# Shaping a nanobody against a Gcp-like domain

The starting design is a nanobody whose CDR2 lies against a target helix, while its framework and CDR1 meet a neighbouring loop and strand. The target is a Gcp-like domain-containing protein from the Parcubacteria group.

Target sequence: MILCIDTTQKEKLEVRIYDSRREQSDMISVPFFCNESELLLKTIDDILKKNTLQKPQGIIVVKGATGRFSRIRLGVTITNALGFAWDVPVFGILQNEEIESAVHTISESAGFEAPVIPVYDKEPNVI

Starting nanobody: QVQLQESGGGLVQAGGSLRLSCAASGSISRILIMGWYRQAPGKEREQVAGIYRRDFPLYADSVKGRFTISRDNDTVYLQMNSLKPEDTAVYYCAASLVRSGGSGPADTYWGQGTQVTVSS

The two are predicted to dock like this:
Amino acid sequence: MILCIDTTQKEKLEVRIYDSRREQSDMISVPFFCNESELLLKTIDDILKKNTLQKPQGIIVVKGATGRFSRIRLGVTITNALGFAWDVPVFGILQNEEIESAVHTISESAGFEAPVIPVYDKEPNVI
Amino acid sequence: QVQLQESGGGLVQAGGSLRLSCAASGSISRILIMGWYRQAPGKEREQVAGIYRRDFPLYADSVKGRFTISRDNDTVYLQMNSLKPEDTAVYYCAASLVRSGGSGPADTYWGQGTQVTVSS
Repeated sequence: MILCIDTTQKEKLEVRIYDSRREQSDMISVPFFCNESELLLKTIDDILKKNTLQKPQGIIVVKGATGRFSRIRLGVTITNALGFAWDVPVFGILQNEEIESAVHTISESAGFEAPVIPVYDKEPNVI
Repeated sequence: QVQLQESGGGLVQAGGSLRLSCAASGSISRILIMGWYRQAPGKEREQVAGIYRRDFPLYADSVKGRFTISRDNDTVYLQMNSLKPEDTAVYYCAASLVRSGGSGPADTYWGQGTQVTVSS
């Protein structure tokens, strides 16, 4: 079971479960609210418990490129922290990329090797 | 559809307390987050506190430790302690629902608002 995290949409965060056959088996969609990191972590915990999972076999995150920088960073940071803590592979996709190929790629990995790096559609403001 | 009825606003001196109530009616089984926003004159509406599902509270940093949100069935309460003049605003109850089928944007329903005024 592969966890997919998307925090890049305007008004909501979404978490999804995919099986190894690249089919979505569950989803939770939650409007953004204050303490967004606590809400995301609670939402992840909820979908894992609903599916009788202690951890996923890997995590896919939408790493960009459109959306608020802080929300792209939210999803990527939580993914990297959980990937490291659970010792599971992590993989980043852009909004327009096919999830099925990412599910296939991550299913061939065994553990956490490298963090996902966020992508922004414009250069970050250095000032 | 969801209807929200606020009560409990008013005038209070700084350091005082107020308790807001919001009763939800209608299609309440799909409420995912229920809570409070506020809007001061000339400012954007901001999130104050909410309950995710039944019992997971969320607070804005500006109210942590002073405000307590709770839910009893279809009614949400906001206990506001140690009130400051900067807490003066119209407080709106809000309920966000997940659309049937799990896709698309969530629907948010709003109360009419209640004035909270904190004098110095």

Numbering is sequential along each chain, without an antibody scheme. All structures and binding effects here are computed, not measured.

The binder's Ile33, Tyr37, Gln47 and Leu58 surround the target's Phe33. Its Tyr52, Arg53 and Phe56 face the helix spanning Glu38 to Asp46. This is our first working design, against which mutants are compared until one replaces it.

## 1. Y52L and L58W

Q: What happens when Y52L and L58W reshape CDR2?

A: Predicted binding is greatly reduced, and no reliable pose emerges. The binder's Tyr52 touches target Val30, Leu39 and Lys42 and hydrogen-bonds to Asp46, which leucine's side chain cannot do. Tryptophan may also crowd the space Leu58 fills beside target Phe33 and Leu39. Either swap could be responsible.

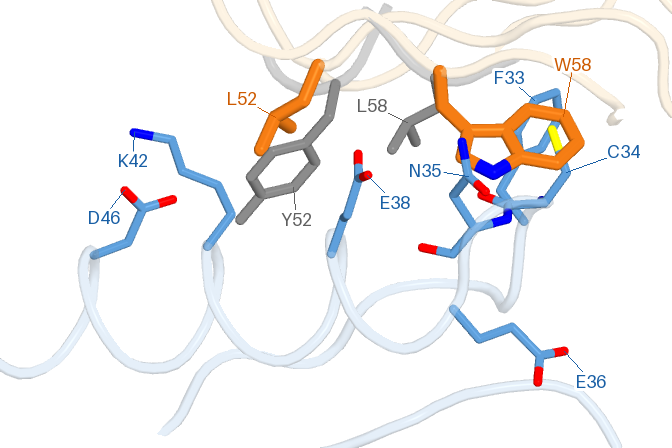
Y52L and L58W on the earlier pose, with old side chains gray, new ones orange and target residues, including Phe33 and Asp46, blue. Here and below, any dashes link polar atoms that lie close in one sampled model; the discussion ignores those that don't recur across predictions.

## 2. Y52L, F56D, G102M and G104W

Q: How does Y52L fare alongside F56D and the CDR3 swaps G102M and G104W?

A: The mutant is expected to be a far weaker binder, with its placement uncertain. Besides losing Tyr52, it replaces a ring lying against target Glu38 and Lys42 with an acid that Glu38 could repel. Bulk in place of the glycines may also strain CDR3.

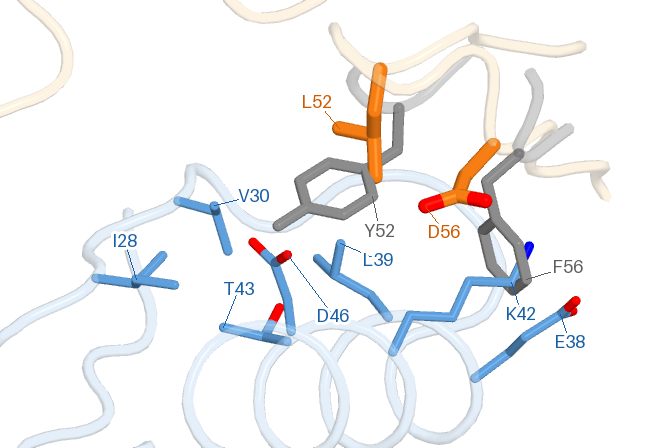
Y52L and F56D near target Glu38, Lys42 and Asp46.

## 3. V98Q and G104S

Q: What do V98Q and G104S do in CDR3?

A: Predicted binding is essentially unchanged. The binder loses Val98's glancing contact with target Ser29, Gly104's backbone hydrogen bond to Lys12 and Leu32's contact with Val30. These seem to contribute little here.

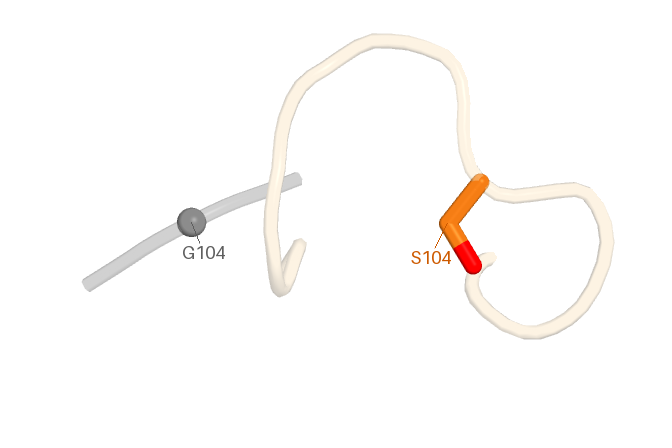
G104S, with the old binder laid onto the new pose and no target residue close enough to draw.

## 4. V98Q and G102L

Q: And if V98Q is paired with G102L?

A: Predicted affinity stays about level. The binder's Val98 and Gly102 only graze the target strand around Met27 and Ser29, and neither replacement finds a lasting partner.

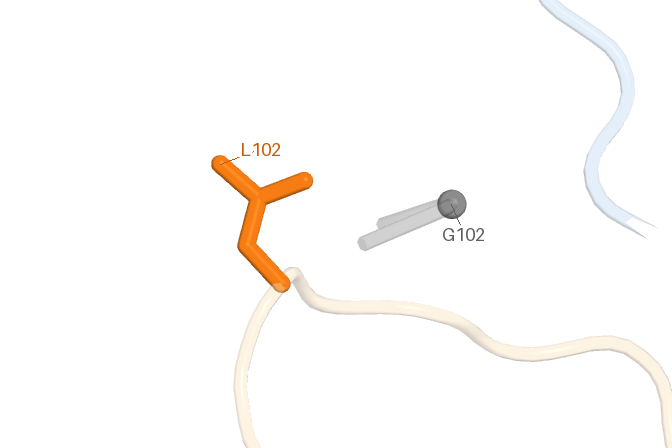
G102L, with the old binder laid onto the new pose and no target residue within drawing range.

## 5. L32F and L58E

Q: What follows from L32F in CDR1 and L58E in CDR2?

A: A large predicted loss, with no dependable pose. Glutamate puts a charge where Leu58 meets the target's nonpolar Phe33 and Leu39, which is probably costly. Phenylalanine may also fit poorly where Leu32 meets target Val30.

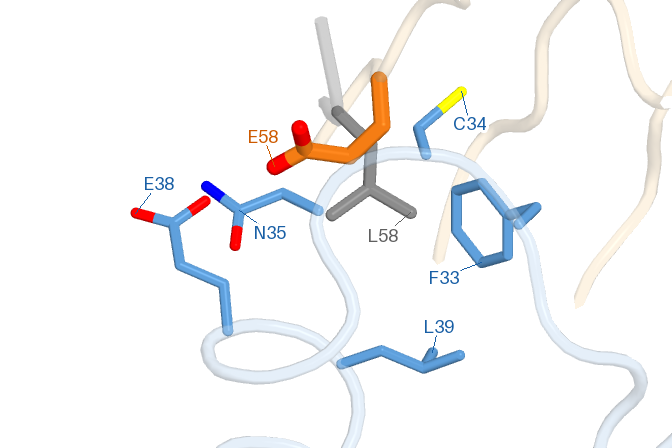
L58E beside target Phe33, Glu38 and Leu39.

## 6. S29D and R53I

Q: How does the binder respond to S29D and R53I?

A: Predicted affinity decreases. The binder's position 29, in CDR1, has no steady target contact before or after. Arg53 forms a salt bridge with target Asp46 that isoleucine cannot replace, making it the likelier cause.

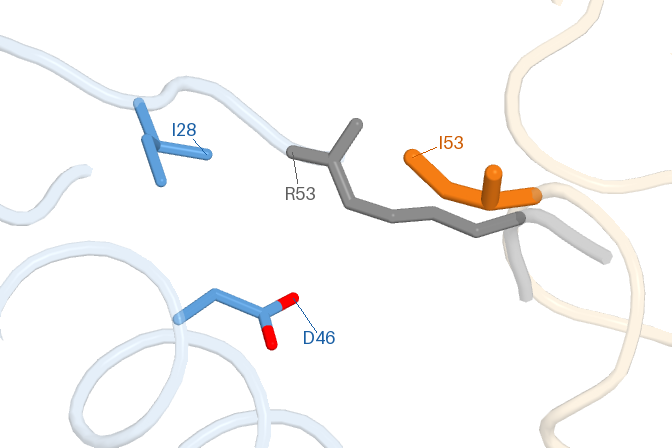
R53I near target Ile28 and Asp46.

## 7. R30N and A106I

Q: What about R30N in CDR1 with A106I in CDR3?

A: Predicted binding is improved, and this becomes the working design. Where Ala106 makes no steady contact, isoleucine reaches target Glu11, Lys12 and Pro31. The binder's Leu32 also shifts from Val30 to Pro31. Position 30 stays off the target, so the added nonpolar surface at 106 is the more plausible explanation.

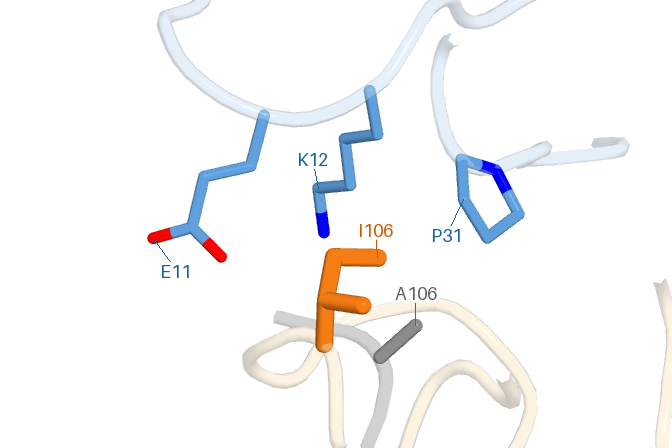
A106I beside target Glu11, Lys12 and Pro31.

## 8. G50S and L58F

Q: What comes of G50S and L58F in CDR2?

A: Predicted affinity decreases sharply, and the binder cannot be placed reliably. Gly50 skims target Phe33, and Leu58 rests against it. Enlarging both may leave that ring too little room.

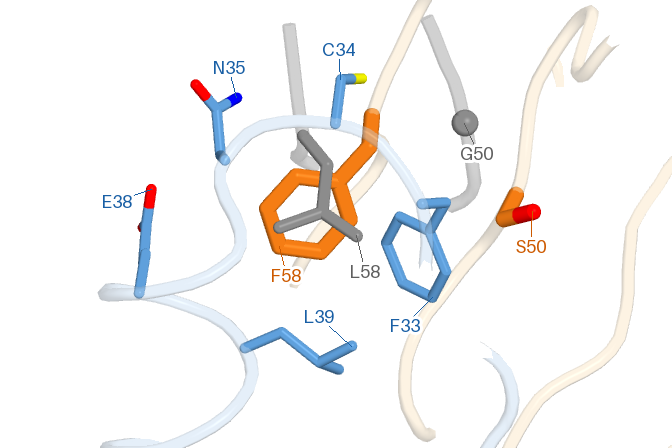
G50S and L58F around target Phe33 and Leu39.

## 9. S96D and I106V

Q: Do S96D and I106V matter to CDR3?

A: Predicted binding hardly moves. Asp96 touches target Pro31 as serine does. The shorter Val106 gives up Lys12 but keeps Glu11 and Pro31 and adds a backbone hydrogen bond to Glu11, possibly an even trade.

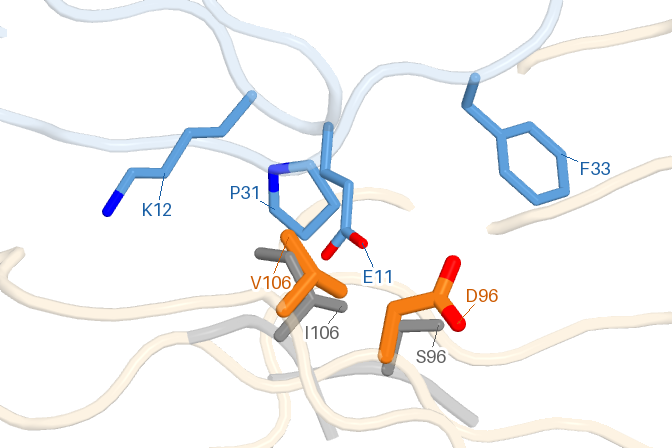
S96D and I106V near target Glu11, Lys12 and Pro31.

## 10. V98I and G104D

Q: What is the effect of V98I and G104D?

A: There is no clear predicted gain or loss. Ile98 keeps valine's contact with target Ser29 but drops Pro31. Asp104 retains the hydrogen bond to target Lys12, which uses the binder's backbone and needs no particular side chain.

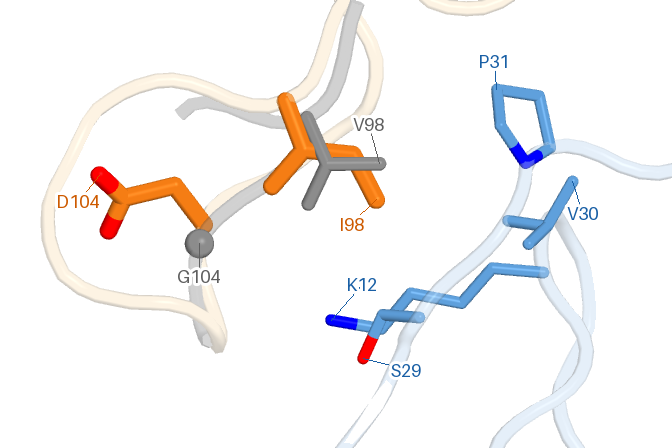
V98I and G104D near target Lys12, Ser29 and Pro31.

## 11. G50N, L58Y, G102A and I106V

Q: How do G50N, L58Y, G102A and I106V behave together?

A: The mutant is expected to be a much weaker binder and has no trustworthy pose. Val106 was tolerated in mutant 9, so suspicion falls on renewed crowding of target Phe33 by positions 50 and 58. Alanine could also disturb Gly102, whose backbone now bonds to target Lys12 and Ser29.

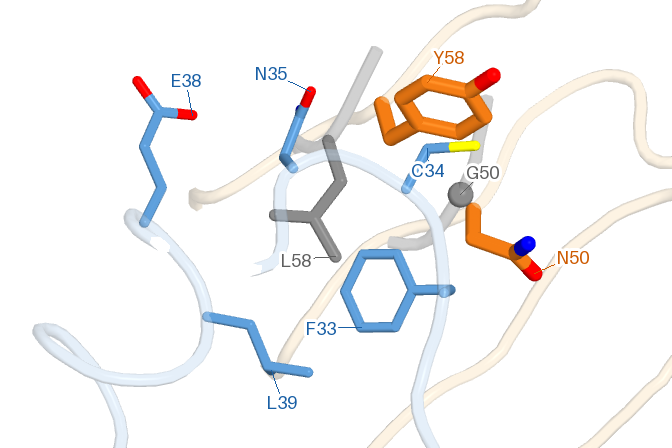
G50N and L58Y around target Phe33, Asn35 and Leu39.

## 12. R53V and F56Q

Q: What do R53V and F56Q do along the target helix?

A: Predicted binding is heavily reduced. Val53 only brushes target Asp46, and Gln56 keeps Lys42 but loses Glu38. The binder's Tyr52 moves its hydrogen bond from Asp46 to Thr43. Arg54 takes up a salt bridge with Asp46 and Leu58 reaches Lys42, apparently without compensating.

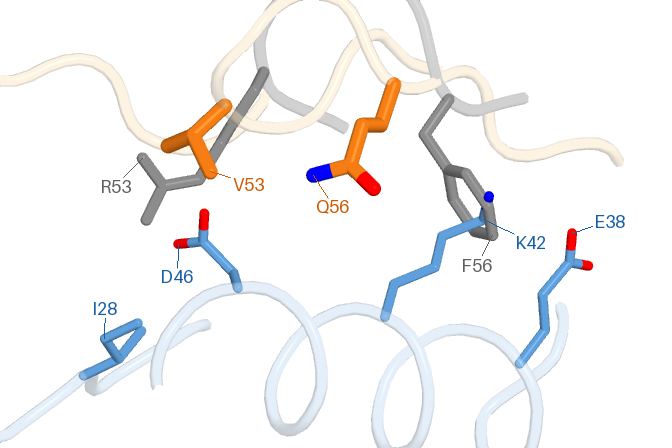
R53V and F56Q facing target Glu38, Lys42 and Asp46.

## 13. L32V and G101R

Q: Where do L32V in CDR1 and G101R in CDR3 lead?

A: To a predicted gain and a new working design. Leu32 touches target Pro31, whereas the smaller valine meets both Val30 and Pro31. Arg101 has no steady partner, but the binder's Gly102 now pairs backbone to backbone with target Ser29, and Ser103 meets Met27. CDR3 may settle better along the strand, though neither swap is tested alone.

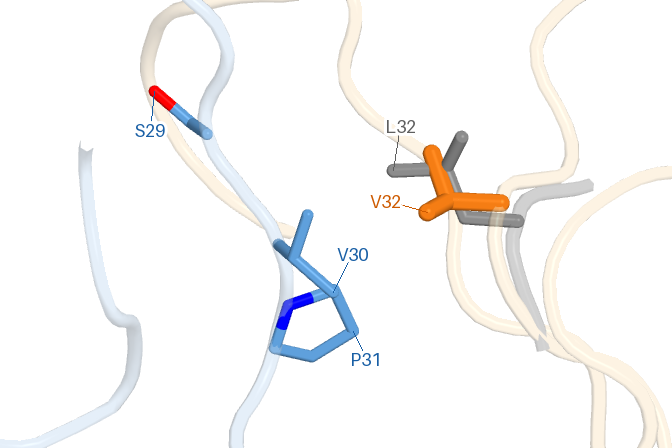
L32V beside target Ser29, Val30 and Pro31.

## 14. I33L, V98Q, G102L and I106L

Q: What happens with I33L in CDR1 plus V98Q, G102L and I106L in CDR3?

A: Predicted affinity increases, and all four swaps join the working design. Leu33 keeps isoleucine's contacts with target Pro31 and Phe33. Gln98 goes beyond valine's touch on Ser29, meeting Ile28 and hydrogen-bonding to the backbone of Met27 and Ser29. Leu102 trades glycine's Ser29 bond for a backbone bond to Gln24 and contact with Ser25. Leu106 adds Ser29 and Val30 to Lys12 and Pro31.

V98Q with G102L made no difference in mutant 4, so any benefit from them seems to depend on the surrounding residues.

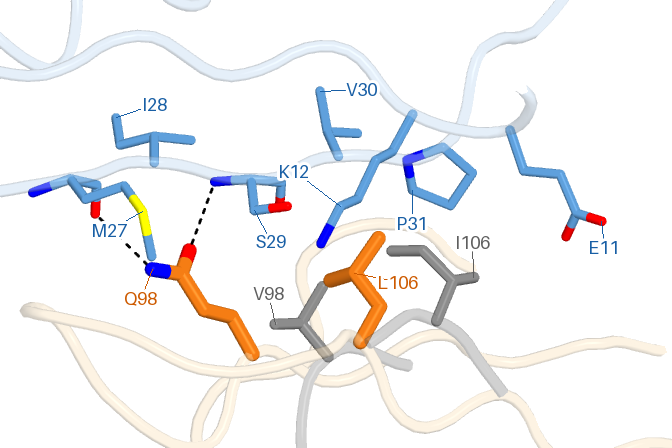
V98Q and I106L near target Lys12, Met27, Ser29 and Pro31.

## 15. F56M, L58F, Y59D and S96F

Q: How do F56M, L58F and Y59D in CDR2 combine with S96F in CDR3?

A: Predicted binding is reduced, so the working design stands. Met56 retains target Glu38 and Lys42, and Phe96 retains Pro31. Phe58 gains Glu38 but leaves Phe33, while Asp59 loses Tyr59's backbone hydrogen bond to Asn35. A looser hold on this target loop is a plausible cause.

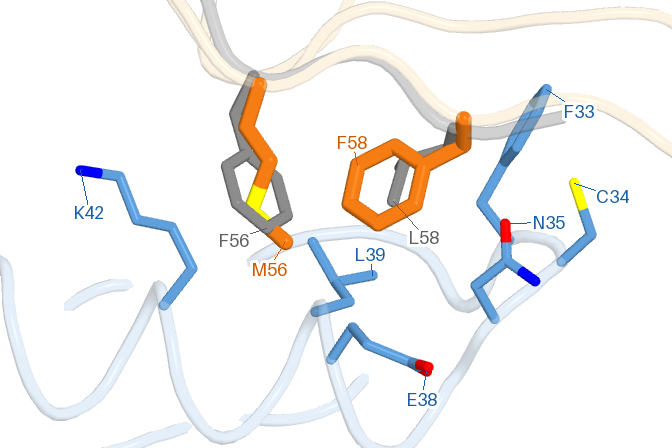
F56M and L58F near target Phe33, Glu38 and Lys42.

## What this target wants

Mutant 14 is the best design overall, carrying R30N, L32V, I33L, V98Q, G101R, G102L and A106L. It is expected to be a far stronger binder than the start, and its interface is modelled with confidence.

Final nanobody: QVQLQESGGGLVQAGGSLRLSCAASGSISNIVLMGWYRQAPGKEREQVAGIYRRDFPLYADSVKGRFTISRDNDTVYLQMNSLKPEDTAVYYCAASLQRSRLSGPLDTYWGQGTQVTVSS

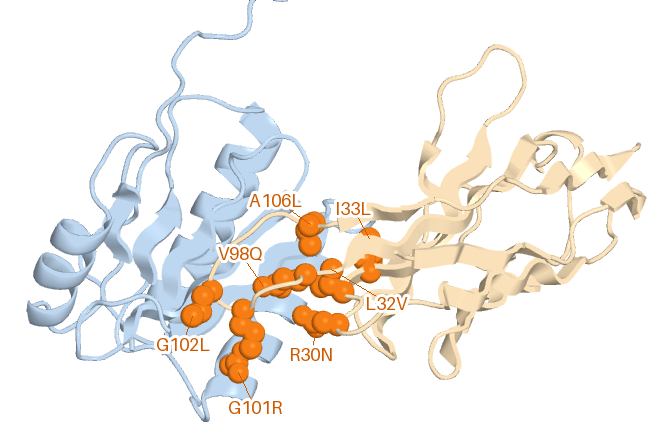
The final complex, with target pale blue, binder pale orange and side chains that differ from the start as orange spheres.

Around target Phe33, the predictions favor keeping the binder's Tyr37, Gln47, Gly50 and Leu58, with an aliphatic residue at 33. Every mutant with a ring or charge at 58 fares worse, although each carries other swaps.

Against the helix, they favor Tyr52, which combines nonpolar contact with a hydrogen bond to Asp46, and Phe56. Both mutants lacking Arg53 lose predicted affinity, yet in the final model it sits near the like-charged target Lys50, so its salt bridge may be dispensable.

Along the strand, they favor valine at binder position 32, a branched nonpolar residue at 106, and glutamine at 98 to bond with the target backbone. Arg101 ends up forming a salt bridge with target Asp26, though it too lies near Lys50. On this evidence, avoid crowding target Phe33 or removing the rings that face the helix, and seek added contact through CDR3.